# Design review: a minibinder for a Roadblock/LAMTOR2 domain

The binder covers a surface of strands, a neighbouring helix and the loops around them on a Roadblock/LAMTOR2 domain-containing protein from Burkholderiaceae. Nonpolar side chains lie there among arginines and exposed backbone. Every structure and binding effect described here is computed rather than measured.

Target sequence: MTFANTSMNGSREPVPESLQTLVEYLELSLDRAASVVMTRHTNDVCTVYLGDPAGLIEEMKKLGTIAIPLANEMLELTRSGVNEMEIGGQAYRFVRTFTQVEDAAAVVFSAA

Starting binder, 79 residues: MSEREREKIKERIKKAEKLVKLLEKNPKYGEYADALKIIMKRDEEEFKREMEKFIKDLKRDGIDPKILSKILKLYKELQ

In silico complex, binder last:
């Protein structure tokens, strides 16, 4: 499989749940000029925030939690660095990075 | 993907297993563990690109030097 600019084009085929979820978060991040920050406080779920990854978790808006397999699918379907893809007939450009928020590993998606 | 490249991927996953399991023990390292699992499955060109970007990200943020050292050692062993 080759992609860094994967297109999920085709109105007749379902968009994977992971990418639907990511798009919902990215749309919220654009509204607030913030990043999507994913991290873990337990081994059971991934916690998702909107905010500045250089800041404190207490200053971020918690969006909810997602299951680890769903979070892993997001990583499988995206690439480190710049991503350009069509999801549900809409074009998205974002940057995925790894970082540390406080003392914990985090994945950051930032709309570009 | 060639059969030879599939064998290289299996070898990468095997060599990374100990570090991934160590990182999975503490939730605060969970995203690093998952990143490594996914990067090990990429084809060779993409593996190198993603691993270099991962390491660059970790160095920029000044993560726990013990963790960074283990990741760098793994990458050296896989080259």
């Amino acid at each position: 499989m080759t992609f860094a600019n994967t297109s999920m084009n085709g109105s007749r085929e379902p968009v994977p749940e992971s990418l639907q979820t990511l798009v919902e978060y990215l749309e919220l991040s654009l509204d607030r000029a913030a990043s999507v920050v994913m991290t873990r406080h337990t081994n059971d779920v991934c916690t998702v925030y909107l905010g500045d990854p250089a800041g404190l978790i207490e200053e971020m808006k918690k969006l909810g939690t997602i299951a680890i397999p769903l979070a892993n699918e997001m990583l499988e379907l995206t690439r480190s660095g710049v991503n350009e893809m069509e999801i549900g007939g809409q074009a998205y450009r974002f940057v995925r990075t790894f970082t540390q928020v406080e003392d914990a590993a985090a994945v950051v998606f930032s709309a570009a | 993907m060639s059969e030879r490249e599939r064998e290289k991927i299996k070898e990468r996953i095997k060599k990374a297993e100990k570090l991934v399991k160590l990182l999975e023990k503490n939730p605060k390292y969970g995203e690093y563990a998952d990143a490594l699992k996914i990067i090990m499955k990429r084809d060779e060109e993409e593996f190198k690109r993603e691993m270099e970007k991962f390491i660059k990200d970790l160095k920029r943020d000044g993560i726990d030097p013990k963790i960074l050292s283990k990741i760098l050692k793994l990458y050296k062993e896989l080259q």

At the start, binder helix 2 lies against target A104 to V107, R40 and the helix bearing N72, L75 and E76. Binder helix 3 covers target R79, S80 and the strand around F98. Mutations always refer to the binder. Each trial is compared with the parent sequence, the best design so far, and its mutations are carried forward only if predicted binding improves.

## Trial 1: R42Y

R42Y brings a large predicted loss. From the loop between binder helices 2 and 3, arginine hydrogen-bonds to the backbone of target L75, E76 and T78. Tyrosine makes none of these bonds and only grazes target R79 and R96. The end of this target helix probably favors a long side chain with several hydrogen-bond donors.

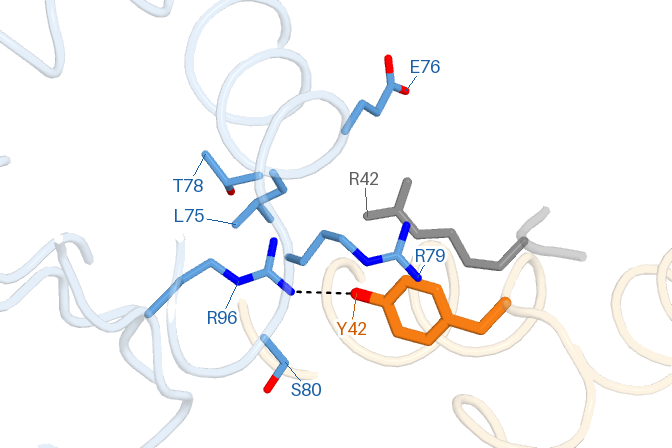
R42Y, with the old side chain gray, the new one orange, and target residues including L75, E76 and T78 blue. Here and below, any dashes link polar atoms that lie close in one sampled model; the text counts only contacts that most of the models share.

## Trial 2: G30E and E50N

With G30E and E50N, computed binding goes down sharply. In the parent sequence, G30 in helix 2 skims target R40, while E50 in helix 3 rests against target R79 and S80 and forms a salt bridge with R96. The variant cannot be placed reliably on the target. Losing the acid at position 50 is a plausible cause, but neither mutation is isolated.

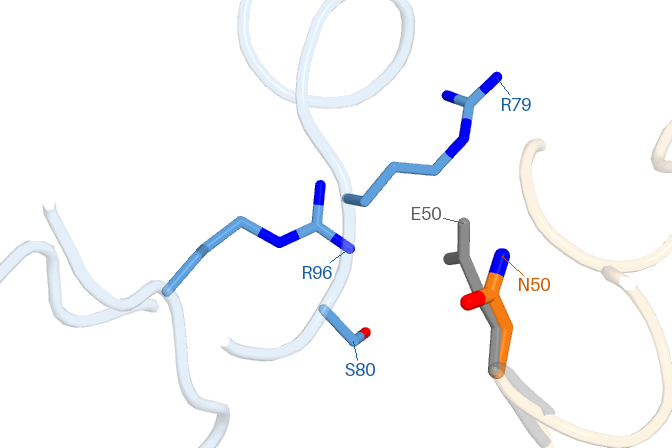
E50N near target R79, S80 and R96, with the variant laid onto the parent's pose.

## Trial 3: E31L

E31L improves predicted binding and enters the parent sequence. Glutamate at this helix 2 position pairs with target R40 and touches A105, A106 and V107. Leucine gives up the salt bridge but keeps those neighbours and adds target M38 and T39. Broader nonpolar packing against the strands seems to outweigh the lost charge pair in this background.

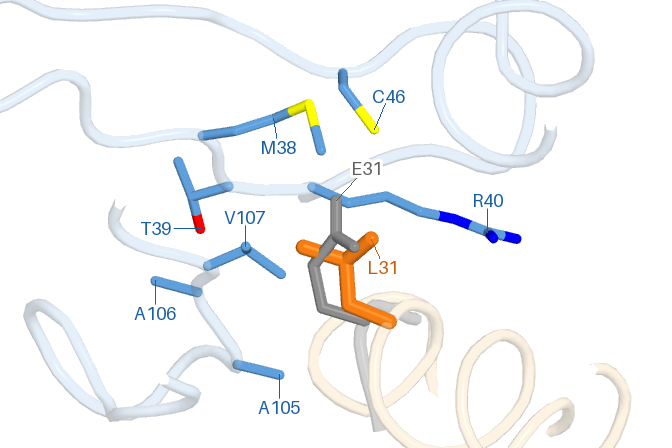
E31L among target M38, T39, R40 and A105 to V107.

## Trial 4: E50L

The E50L variant is a far poorer predicted binder. The parent's glutamate forms salt bridges with target R79 and R96, and with leucine no dependable binding arrangement emerges. This single change suggests that the two arginines need an acidic partner.

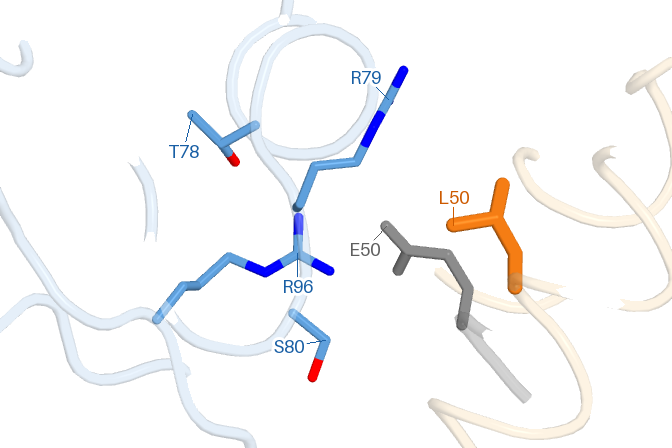
E50L beside target T78, R79, S80 and R96.

## Trial 5: L31Y and K53Y

Together, L31Y and K53Y reduce predicted binding. Y31 retains leucine's contacts and also reaches target C46 and L75. In helix 3, Y53 keeps lysine's contact with target S80 and adds G81. The wider contacts do not explain the loss, and either ring could be responsible.

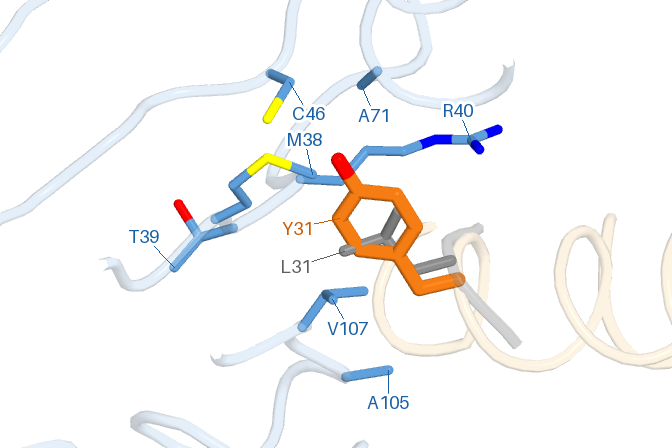
L31Y among target M38, R40, C46, A105 and V107.

## Trial 6: E50S and D57F

A large predicted loss follows E50S and D57F. Serine loses the salt bridges to target R79 and R96 and holds no lasting contact. F57, in helix 3, still lies against target T97 and F98 but lacks aspartate's hydrogen bond to the F98 backbone. Given trial 4, the missing acid at position 50 may be explanation enough.

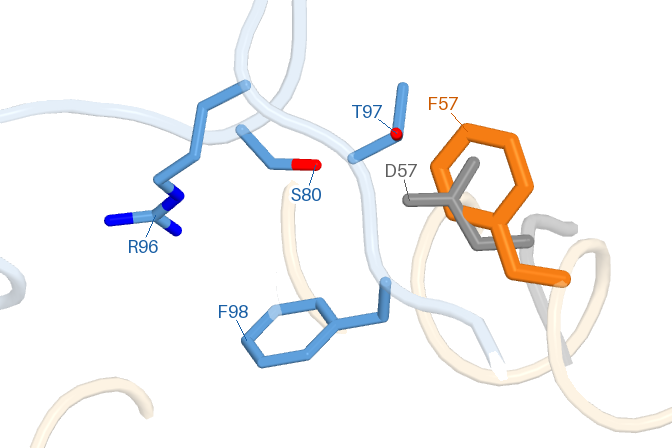
D57F beside target R96, T97 and F98.

## Trial 7: P27Y

P27Y greatly reduces predicted binding. Proline, early in helix 2, rests on target loop residue T42, whereas the tyrosine variant has no reliable placement. The ring may be too bulky for this edge of the site.

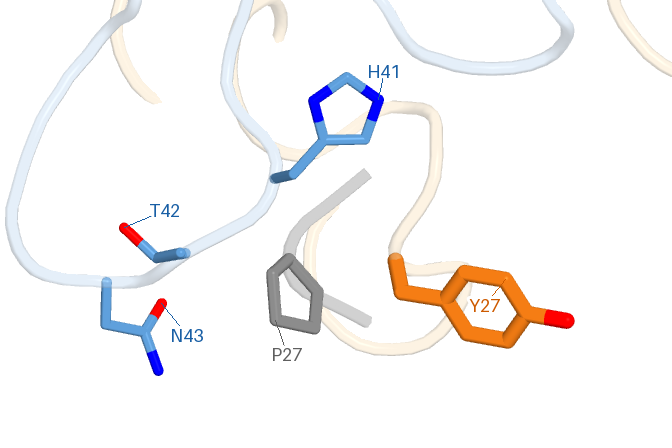
P27Y near target H41, T42 and N43, with the variant superimposed on the parent's pose.

## Trial 8: P27T

Predicted binding is essentially unchanged by P27T. Threonine touches target T42 as proline does, although binder L31 loses contact with target V107. Proline's rigid ring appears dispensable here.

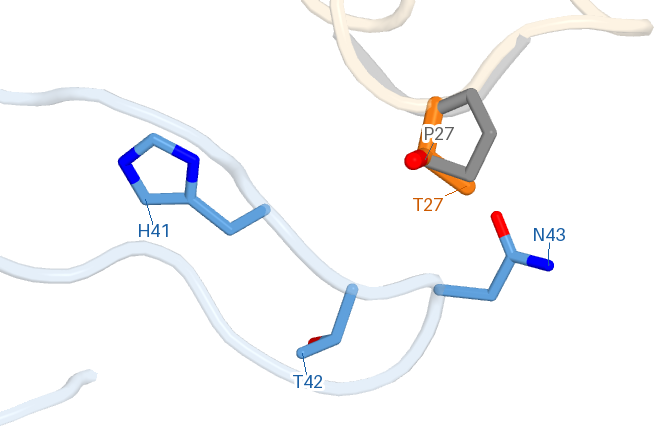
P27T beside target H41, T42 and N43.

## Trial 9: K28D and I38K

K28D and I38K, both in helix 2, send computed binding steeply down. D28 preserves the contact with target A104 and the backbone-to-backbone bond with A105, and adds a hydrogen bond to H41. K38 stays against target N72 and E76 but loses isoleucine's contact with L75. Leaving that leucine less covered may be costly, though the charge reversal at position 28 could also contribute.

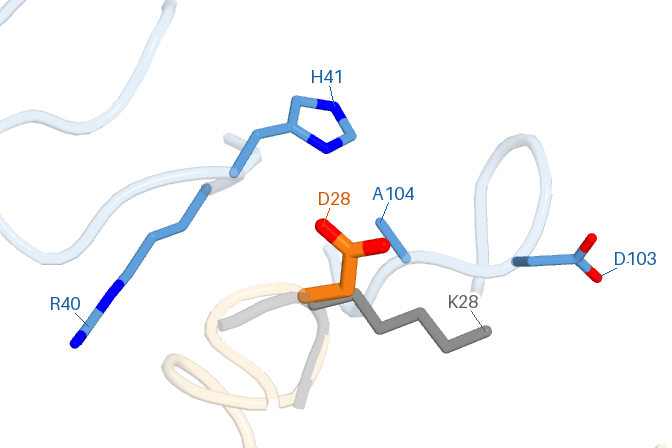
K28D near target R40, H41, D103 and A104.

## Trial 10: G30D and G62Q

Combining G30D with G62Q gives a poorer predicted binder. D30 forms a salt bridge with target R40, which glycine hardly reaches, while binder loop position 62 still only brushes target Q100. Elsewhere, binder P27, L31 and D34 lose their packing with target T42, M38 and N72, respectively. The new charge pair may come at the price of shifting helix 2.

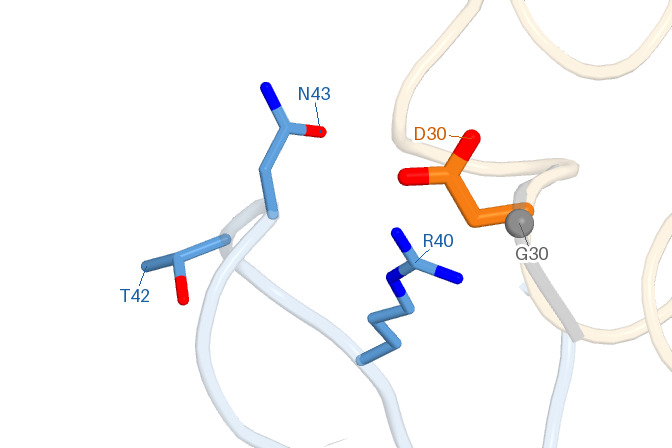
G30D near target R40, T42 and N43.

## Trial 11: P27E

P27E leaves computed binding about level. Glutamate maintains proline's contact with target T42, while binder L31 slips away from target M38 and V107. Position 27 accepts both threonine and glutamate, consistent with tyrosine's difficulty being its bulky ring.

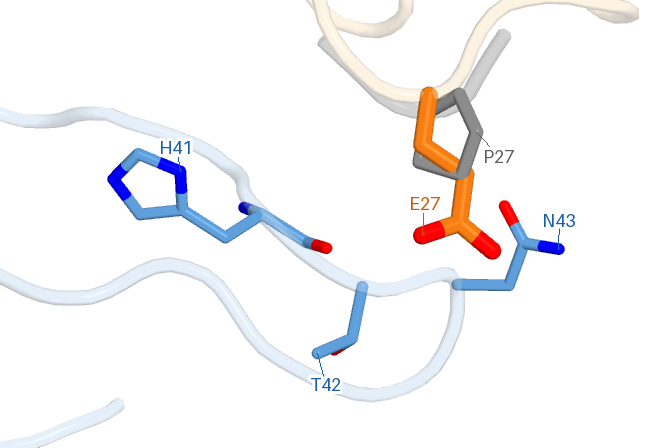
P27E beside target H41, T42 and N43.

## Trial 12: L31G and R42L

Predicted binding is much reduced with L31G and R42L. Glycine leaves only faint contacts where leucine spreads across the target strands. L42 has no persistent contact, giving up arginine's bonds to the backbone of target E76 and T78. Both changes probably hurt, but their shares cannot be separated.

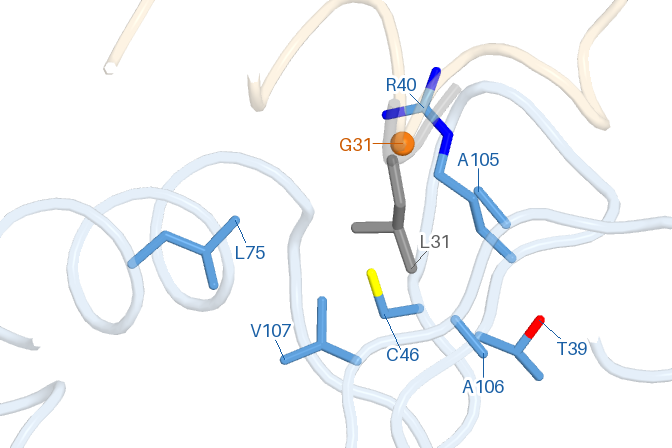
L31G among target T39, R40 and A105 to V107.

## Trial 13: R42Y and D57L

Pairing R42Y with D57L produces a heavy predicted loss. Y42 merely skims target T78 and L57 scarcely reaches target F98, so both positions lose their hydrogen bonds to the target backbone. Binder E50 also loses its salt bridge to target R96, and binder D61 its hydrogen bond to target T99. R42Y alone is very damaging in trial 1, so the cost of D57L remains unclear.

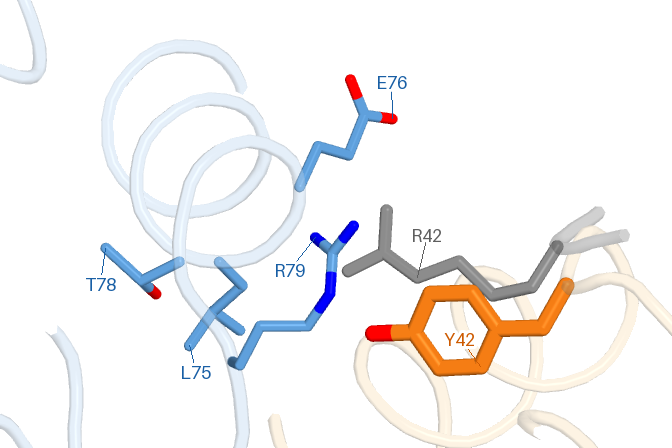
R42Y near target L75, E76, T78 and R79.

## Trial 14: K53M and L72E

Computed binding goes up with K53M and L72E, and both join the parent sequence. Methionine extends lysine's contact with target S80 to G81, and binder R49 gains a hydrogen bond to the S80 backbone. Binder position 72, in helix 4, has no stable target contact before or after. A flexible, uncharged side chain may fit this target loop better, though an indirect effect of L72E is possible.

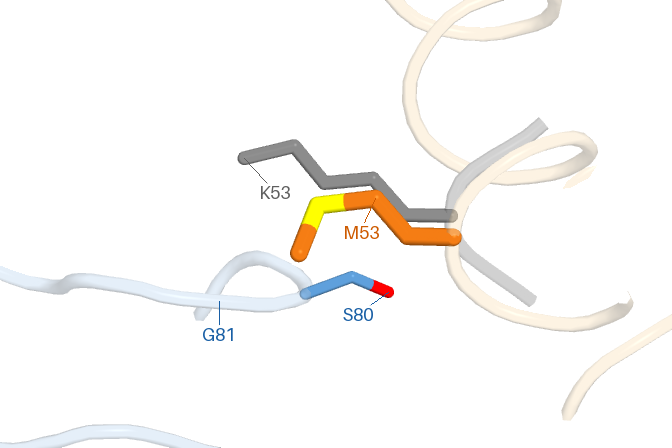
K53M against target S80 and G81.

## Trial 15: L31E and D61N

L31E with D61N yields no clear predicted gain or loss. E31 trades packing against target M38 and T39 for the R40 salt bridge. N61, in helix 3, keeps the hydrogen bond to target T99 but drops the one to the Q100 backbone. Binder K41 gains a salt bridge with target E76. Leucine's advantage in trial 3 may depend on the background, or D61N may offset its removal.

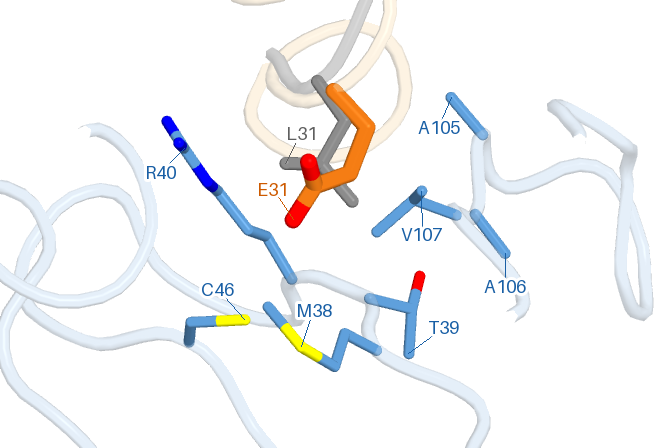
L31E among target M38, T39, R40 and A105 to V107.

## Trial 16: A35G and D57E

A35G and D57E make a better predicted binder, which becomes the parent sequence. In helix 2, glycine retains little of alanine's contact with target F98. E57, like aspartate, lies against target T97 and F98 and bonds to the F98 backbone. Binder E50 exchanges its salt bridge with target R96 for a bond to the S80 backbone. The helices may settle differently, but the contacts do not clearly explain the gain or assign it to either mutation.

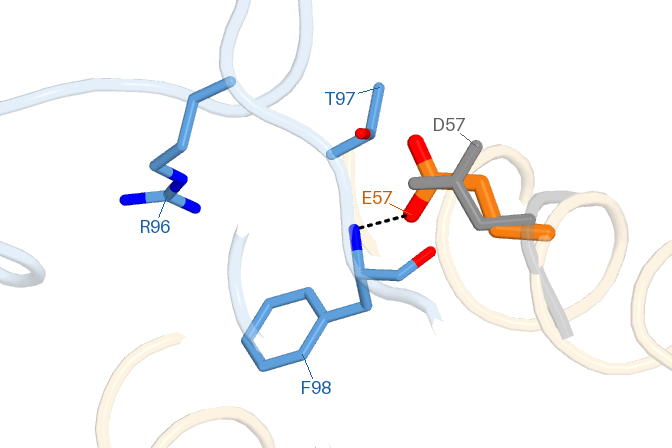
D57E beside target R96, T97 and F98.

## Trial 17: K41R and D61I

After K41R and D61I, predicted binding is about the same. Position 41, in helix 2, goes from a glancing contact with target E76 to none that lasts. I61 replaces the hydrogen bond to target T99 with packing against T99 and Q100, while binder Y32 gains a bond to the T99 backbone. Position 61 apparently need not be polar.

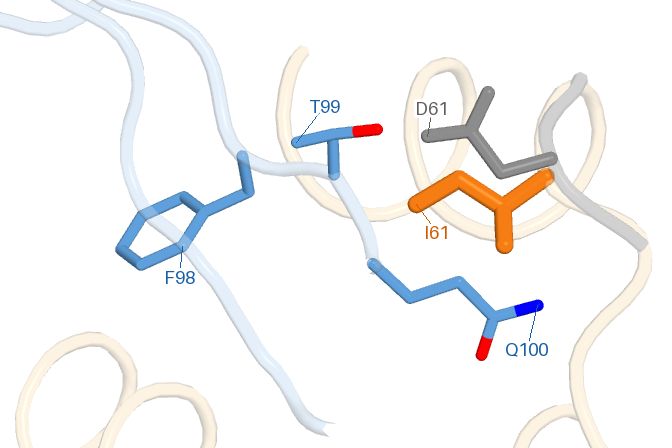
D61I beside target F98, T99 and Q100.

## Trial 18: D34E and I38E

Computed binding holds roughly steady with D34E and I38E. In helix 2, E34 loses aspartate's salt bridge to target R40 but touches L75 as well as N72. Of isoleucine's partners, E38 keeps only target E76, a like charge. Contact between E34 and target L75, along with new contacts from binder Y32 and E50, may compensate.

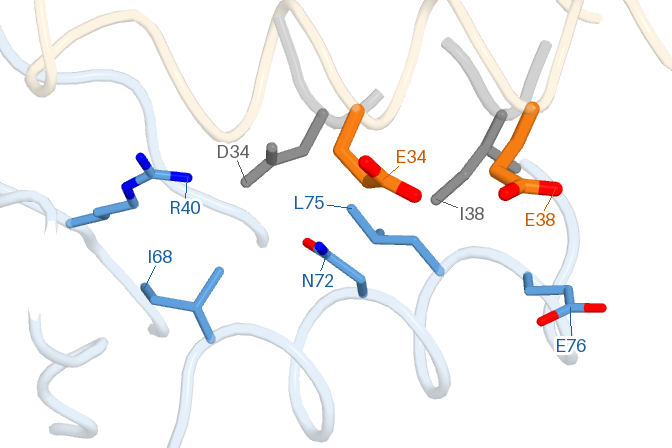
I38E and D34E near target R40, N72, L75 and E76.

## Trial 19: Y32S and R49F

Y32S and R49F cause a large predicted loss. In helix 2, serine hardly reaches target A105, against which tyrosine sits. In helix 3, F49 touches target S80 without arginine's hydrogen bond to its backbone. Binder E50 also loses its bond to target S80, and binder M53 its contact with target G81. These losses seem to outweigh removing a positive charge near target R79, though either mutation could dominate.

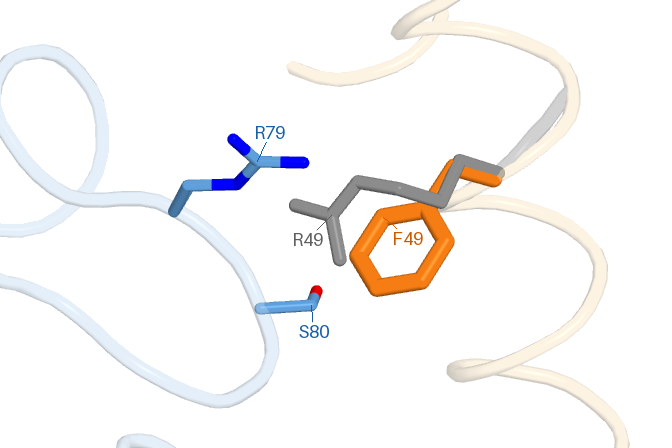
R49F beside target R79 and S80.

## The best design and what the target favors

The best design comes from trial 16. It carries E31L, A35G, K53M, D57E and L72E, has a confidently modelled interface, and is a far better predicted binder than the start.

Final binder: MSEREREKIKERIKKAEKLVKLLEKNPKYGLYADGLKIIMKRDEEEFKREMEMFIKELKRDGIDPKILSKIEKLYKELQ

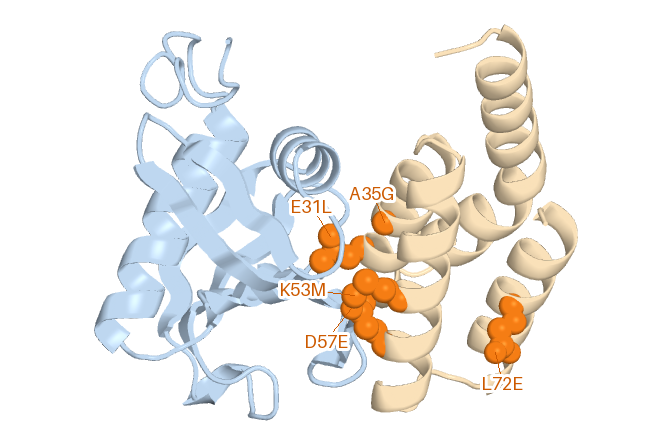
The final complex, with the target pale blue, the binder pale orange and the side chains that differ from the start as orange spheres.

The predictions most clearly favor arginine at binder position 42, bonding to the target backbone from L75 to T78, and glutamate at position 50, beside target R79, S80 and R96. Every variant replacing either shows a large predicted loss.

Against the target strands, they favor leucine at position 31, although glutamate is tolerated alongside D61N. Evidence from paired mutations supports methionine at 53 over target S80 and G81, and an acid at 57 bonding to the target F98 backbone, preferably glutamate combined with glycine at 35. It also supports retaining binder Y32 and R49.

There is more latitude at binder position 27, which accepts threonine or glutamate, and at 34, 38, 41 and 61 in the neutral pairings tried. The predictions disfavor tyrosine at 27 and the combination of K28D with I38K. An acid at 30, or glycine or tyrosine at 31, also accompanies predicted losses, though each appears only with a second mutation. Overall, the predictions favor keeping the polar anchors at 42 and 50 and using medium-sized nonpolar side chains at 31 and 53.